# Design review: a minibinder for a phage gp16-like protein

The target was a phage gp16-like protein from Pseudomonadota.

Target sequence: MKNRQQFIQLIHIAKSQLGLDDPTYRAMLAGLELPDSTTKMGIPQLGKVLEHLKRSGFKVRSKAGDRSQADDDQSKMLRGLWLELFNLGHIRDASEAALTAWVKRETGADALQWLNGQQAQSTIEKLKRWRKRVVKVGVPPL

Starting binder: SSFDDDFTEEELRDSVADMLKKIEKGGFSSKEKEKAKRFVKENKDNPKKAFKFLIQLLKDYPDDDE

Here is the predicted structure of the unmutated complex.
Amino acid sequence: MKNRQQFIQLIHIAKSQLGLDDPTYRAMLAGLELPDSTTKMGIPQLGKVLEHLKRSGFKVRSKAGDRSQADDDQSKMLRGLWLELFNLGHIRDASEAALTAWVKRETGADALQWLNGQQAQSTIEKLKRWRKRVVKVGVPPL
Amino acid sequence: SSFDDDFTEEELRDSVADMLKKIEKGGFSSKEKEKAKRFVKENKDNPKKAFKFLIQLLKDYPDDDE
């Protein structure tokens, strides 16, 4: 569950991503019948702002852009998460080829070295969510 | 200027620390992680500047872990 600080962080990220200037943002808040500042909002109101921004086009992932390729640390993290899920019995094949095939299905990239930072972050987050589910609930191995 | 009213100074410093932790644990490149750490350290006296920088870094990689 997000705390107040995390909601406000995401709202600022969304404003920046969507290019909202202050008058447009304040008009949005008024149209939602909300206070004119997040300092006056509780968690449910902050949630309304964030959900509206998501409906208005705020993306969890950005387009593949001119970011540098994923570096060795991002690749190591992907490989580590892949191996961890293999050791938990939820991935049948720990090989680089199997990870690469999964990455290609998720992003279209032909190899880990061709992931940009956005794609690497997205796939890392997918593997982290998978691990969290199987550790928390004890999902049976494949 | 309107950004300035969303946080107390304490909340702003806490938010900067939290965003830096997300960058450190996330799938960002080593160069991006190093730059973020250095920028926050060099701007301890100006947490609003650090906040704006980290927002720019995170705008293309928002983490919503609902």

All structures and binding outcomes here were computed predictions, not measurements.

## Round 1: K22N and Y61H

Binder K22, in helix 1, hydrogen-bonded to target Q9, and loop residue Y61 lay against target R67. With K22N and Y61H, the complex was predicted to be less stable, and both were dropped. No reliable pose emerged to show why.

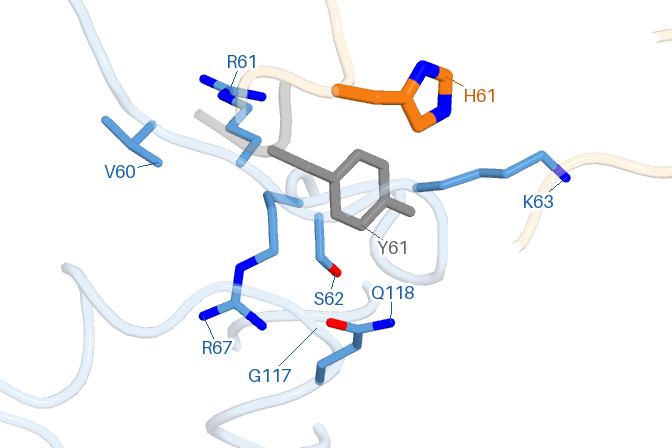
Y61H with target V60, R61 and R67; old side chains are gray, new ones orange and target residues blue. Dashes in these pictures mark polar contacts in a single prediction; the text counts only contacts that most of the models share.

## Round 2: F3M and D64Q

In the binder's terminal loops, F3 rested on target H12, while D64 touched target L10 and formed salt bridges with K2 and K54. When it came to F3M and D64Q, predicted binding stayed about where it was, and neither was kept. Both new residues only grazed the target, but the pose shifted and binder F28 and E32 reached target K63, possibly compensating.

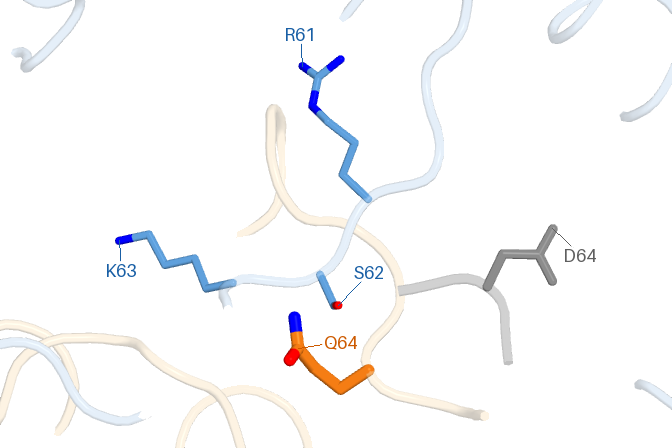
D64Q with target R61, S62 and K63, the old binder overlaid on the new pose.

## Round 3: F51Y and D63E

Binder F51, in helix 3, packed against target H12, and tail residue D63 brushed target L10. Together, F51Y and D63E strengthened predicted binding and became the running best. Y51 kept the packing and added a hydrogen bond to H12, while E63 stayed peripheral. Tyrosine's hydroxyl plausibly suited the polar imidazole, though the pose also moved and neither mutation was tested alone.

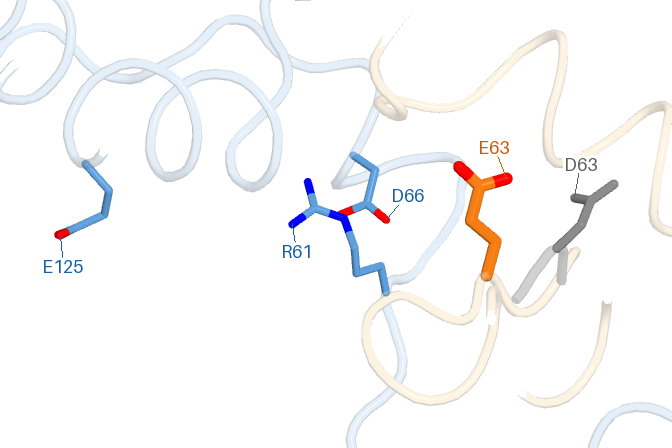
D63E with target R61, D66 and E125.

## Round 4: D60I and D64M

Binder D60 ended helix 3 without steady contacts; D64 held target K2, K54, L10, V60 and the R61 backbone. With D60I and D64M, the binder was expected to bind about as before, and the running best stood. I60 hardly reached the target. M64 gave up the polar contacts but still packed on target L10 and V60, suggesting the salt bridges were dispensable.

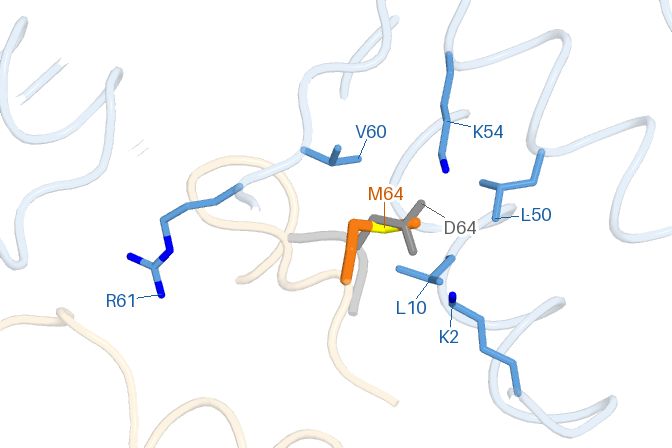
D64M with target K2, L10, K54 and V60.

## Round 5: D6S, G26N and D64G

Among the binder's loop residues, D6 hydrogen-bonded to target H12 and T38, G26 had no steady partner, and D64 bridged target K2 and K54. Computed against the running best, D6S, G26N and D64G were negative for binding and were discarded. S6 kept the hydrogen bonds and N26 met target K63, but G64 lost nearly all contact. Binder S6 and F7 no longer packed on H12 in the shifted pose, so the cost may have come from either end of the chain.

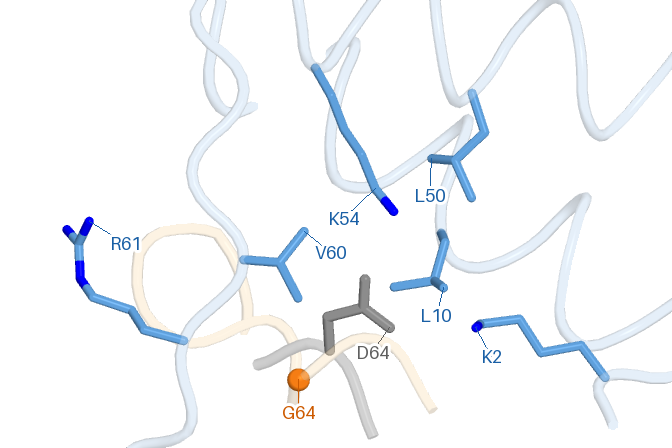
D64G with target K2, L10, K54 and V60.

## Round 6: K22Q, L58A and E66M

Binder L58, in helix 3, touched target I13, while K22 and terminal E66 skimmed target Q9 and S62. The K22Q, L58A and E66M variant was predicted to be a roughly equivalent binder and was not adopted. Q22 and M66 remained marginal. A58 still reached I13, so a large side chain seemed unnecessary there.

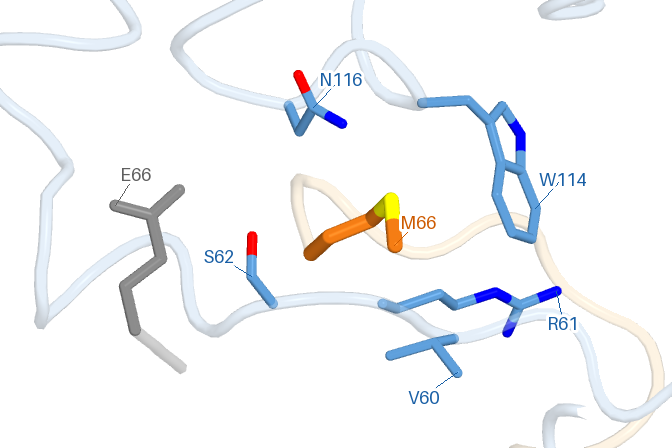
E66M with target R61, S62 and W114, the old binder overlaid on the new pose.

## Round 7: I55W and E63V

Binder I55, in helix 3, sat against target H12 and I13; E63 lightly touched target L10 and R61. Once the binder acquired I55W and E63V, the modelled complex was less stable, and both were rejected. The pose was uncertain, but tryptophan may have been too bulky for this spot.

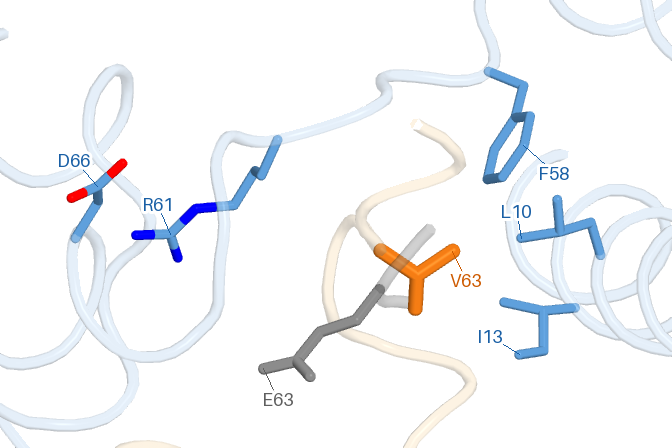
E63V with target L10, I13 and R61.

## Round 8: Y51Q and E63D

Binder Y51 packed on and hydrogen-bonded to target H12, whereas E63 hardly engaged the target. With Y51Q and E63D, predicted binding got far worse, and neither was retained. No dependable pose was found. Since the starting binder had tolerated D63, losing the aromatic ring was the likelier cause.

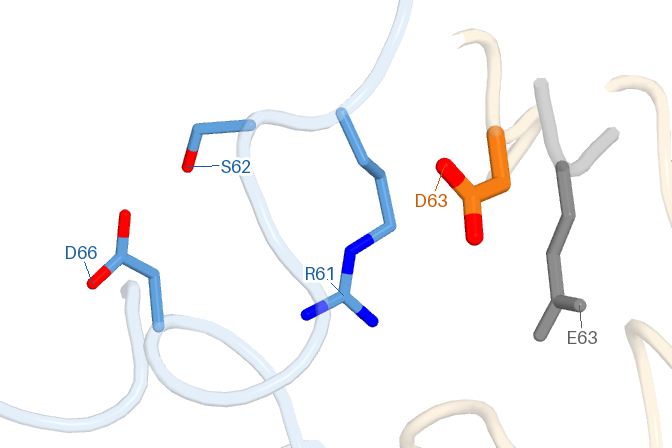
E63D with target R61, S62 and D66.

## Round 9: F3I and D65E

Binder F3 lay on target H12, and tail residue D65 grazed target K2 and K63. F3I and D65E left predicted binding essentially as it was, so the running best remained. E65 changed little and I3 only brushed H12, suggesting that the phenyl ring had contributed little.

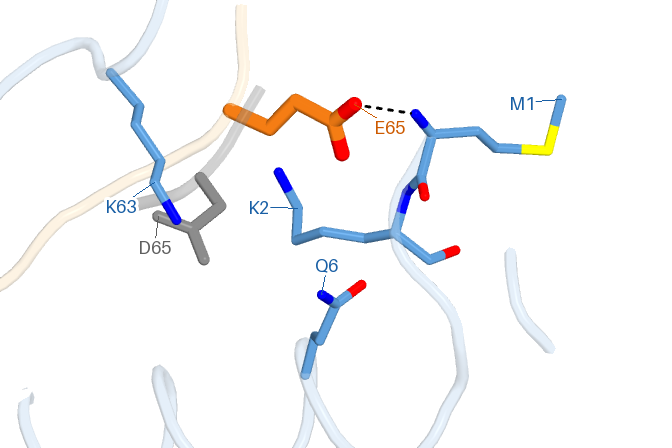
D65E with target M1, K2 and K63.

## Round 10: F3Y and S15D

Binder F3 contacted target H12, while S15, in helix 1, nestled against target Q5 and Q9 and hydrogen-bonded to the latter. With F3Y and S15D, the binder was expected to bind less avidly, and both were dropped. The model gave no trustworthy pose; a carboxylate may have fitted poorly where the small hydroxyl had been.

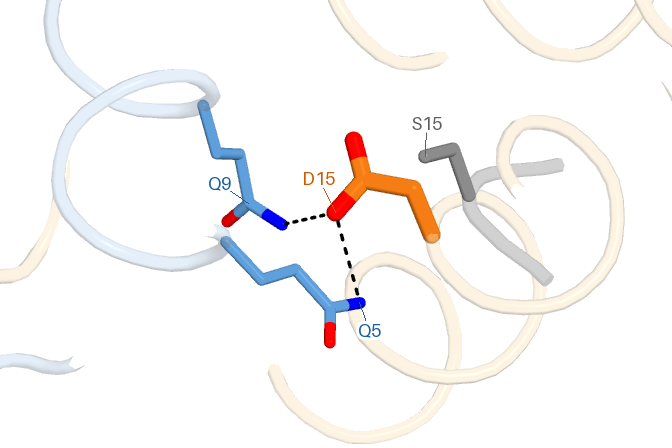
S15D with target Q5 and Q9.

## Round 11: D14E, I55V and K59A

Binder D14, in helix 1, skimmed target Q5. In helix 3, I55 touched target H12 and I13, and K59 lay on target S16 and Q17, with a backbone hydrogen bond to Q17. The computed outcome of D14E, I55V and K59A was positive for binding, giving a new running best. All kept their predecessors' contacts, and the shifted pose brought binder F7 onto target Q9. Smaller side chains perhaps let helix 3 settle better, though no single mutation could be credited.

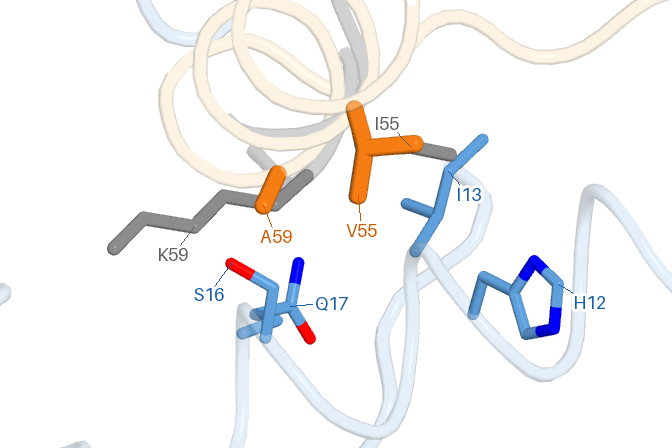
K59A and I55V with target H12, I13, S16 and Q17, the old binder overlaid on the new pose.

## Round 12: F3D and K31E

Binder F3 rested on target H12, and K31, in helix 2, had no steady contact. The F3D and K31E variant was predicted to be a weaker binder and was set aside. D3 still touched H12 and formed a salt bridge with target K15, but came near the like-charged target D22. E31 gained no partner, and the contacts did not settle the cause.

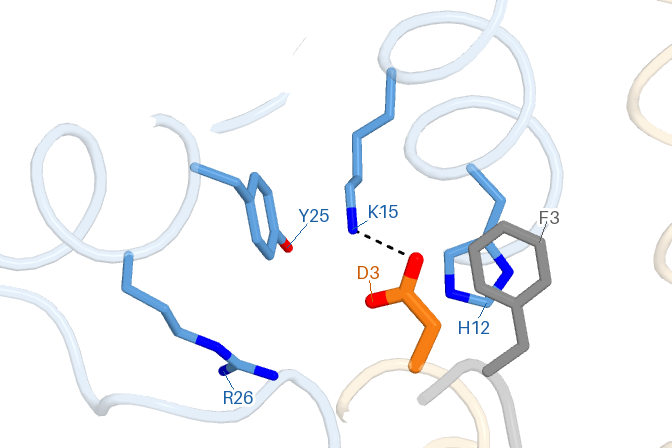
F3D with target H12, K15 and R26, the old binder overlaid on the new pose.

## Round 13: E11Q, E14D and S15K

Along binder helix 1, E11 and E14 brushed target Q5, and S15 hydrogen-bonded to target Q9. With E11Q, E14D and S15K, the complex was predicted to be far less stable, and none was kept. No credible pose remained. E14D merely restored the starting residue, so a long lysine crowding Q9 was a more plausible cause, although E11Q could not be excluded.

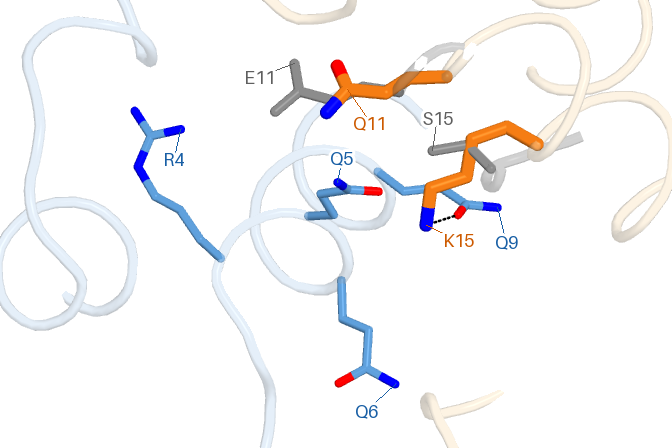
S15K and E11Q with target R4, Q5 and Q9.

## Round 14: F3D and D60K

Binder F3 still lay on target H12, and D60 lacked a steady partner. This time, with F3D and D60K, predicted binding got better, and the pair became the running best. D3 again bridged to target K15 near D22, and added a backbone hydrogen bond to H12. K60 made no lasting contact, but binder P62 and D64 regained theirs with target I13, R61 and K2. The contrast with round 12 suggested that the accompanying mutation mattered, perhaps through charge or the binder's fold.

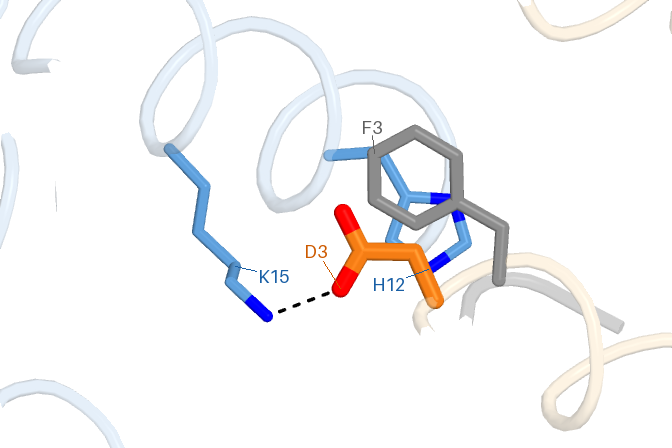
F3D with target H12 and K15.

## Round 15: Y61N and E66D

Binder Y61 now had no steady contact, while E66 hydrogen-bonded to the backbone of target M1 and K2. Y61N and E66D left predicted binding about unchanged and were not carried forward. Both new residues touched the target only lightly, but a new salt bridge from binder E63 to target R61 may have offset the lost bonds.

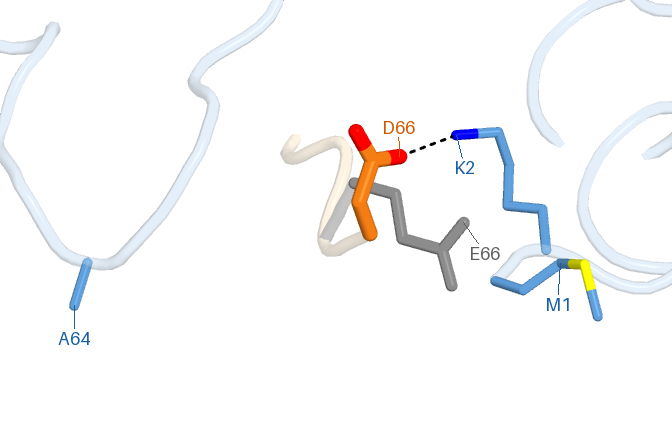
E66D with target M1, K2 and A64.

## Round 16: F7Y, D64E and E66D

Binder loop residue F7 packed across target Q5, I8, Q9 and H12; D64 bridged target K2 and K54, and E66 held the target's N-terminus. With F7Y, D64E and E66D, the binder was expected to bind less tightly, so the running best stood. E64 preserved the salt bridges and D66 moved to target S62. Y7 kept only I8, and binder D6 lost H12, suggesting that the added hydroxyl had unsettled this loop.

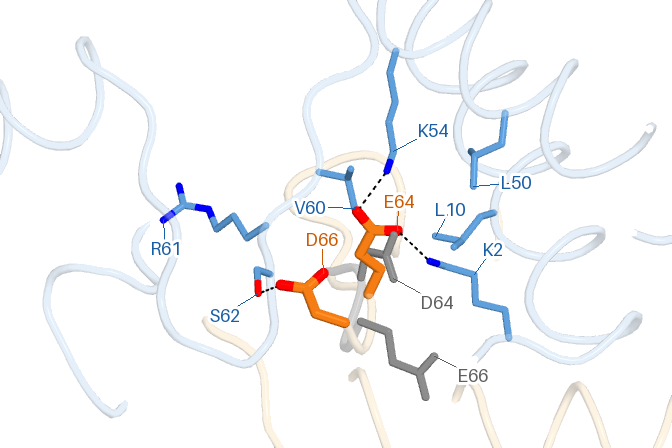
D64E and E66D with target K2, K54 and S62, the old binder overlaid on the new pose.

## Round 17: Y51K, D65E and E66V

Binder Y51 engaged target H12, D65 grazed target K63, and E66 bonded to target M1 and K2. Computed against the running best, Y51K, D65E and E66V were strongly negative for binding and were rejected. V66 lost those bonds, while E65 gained a backbone bond to K2. K51 still packed on and hydrogen-bonded to H12, but binder F7 and S15 stopped packing on target Q9. As in round 8, the aromatic ring seemed to supply something a flexible polar chain could not.

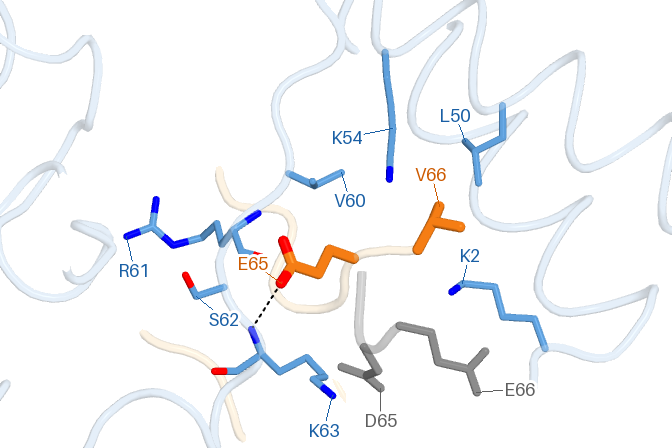
E66V and D65E with target K2, K54 and K63, the old binder overlaid on the new pose.

## Round 18: D3E, S15G and A59M

Binder D3 engaged target H12 and K15, S15 bonded to target Q9, and A59 lay against target S16 and Q17. The D3E, S15G and A59M variant was predicted to be a much weaker binder and was discarded. Without a reliable pose the cause stayed open, though glycine removed the serine hydroxyl and may have loosened helix 1.

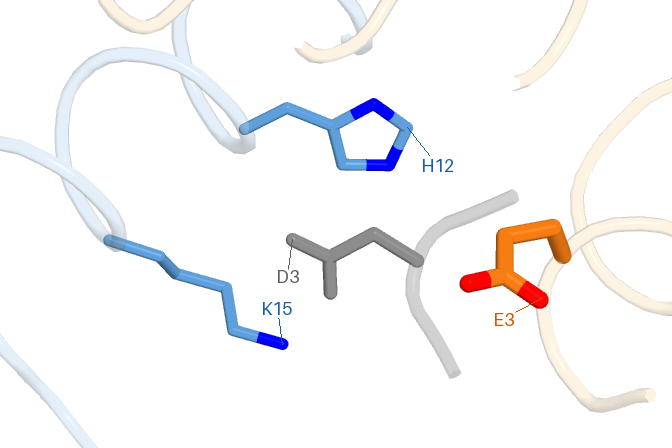
D3E with target H12 and K15, the variant overlaid on the earlier pose.

## The final design

The overall best came from round 14 and carried F3D, D14E, F51Y, I55V, K59A, D60K and D63E. It was predicted to bind far better than the start, with a confidently modelled interface.

Final binder: SSDDDDFTEEELRESVADMLKKIEKGGFSSKEKEKAKRFVKENKDNPKKAYKFLVQLLAKYPEDDE

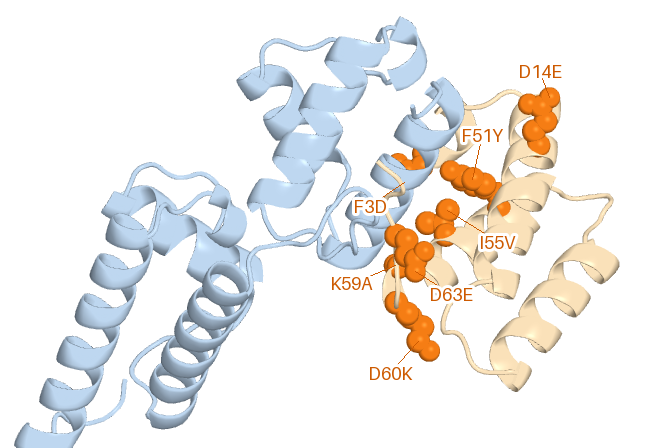
The final complex, with the target pale blue, the binder pale orange and mutated side chains as orange spheres.

## What this target wants from a binder

The predictions favored a binder centered on the target's helical face from Q5 to Q17. Around target H12, they preferred tyrosine at binder position 51 and phenylalanine at 7, alongside D6. Small S15 suited target Q9, and compact V55 and A59 suited the stretch from target H12 to Q17. Binder D3 paired with target K15, but helped only in combination with D60K. In the binder's tail, P62 packed on target I13, F58 and V60, while the salt bridges from D64 appeared replaceable.

The predictions disfavored variants that lost the ring at binder position 51, replaced S15, or carried tryptophan at 55 or tyrosine at 7. Every mutation came with others, so these preferences remained inferences.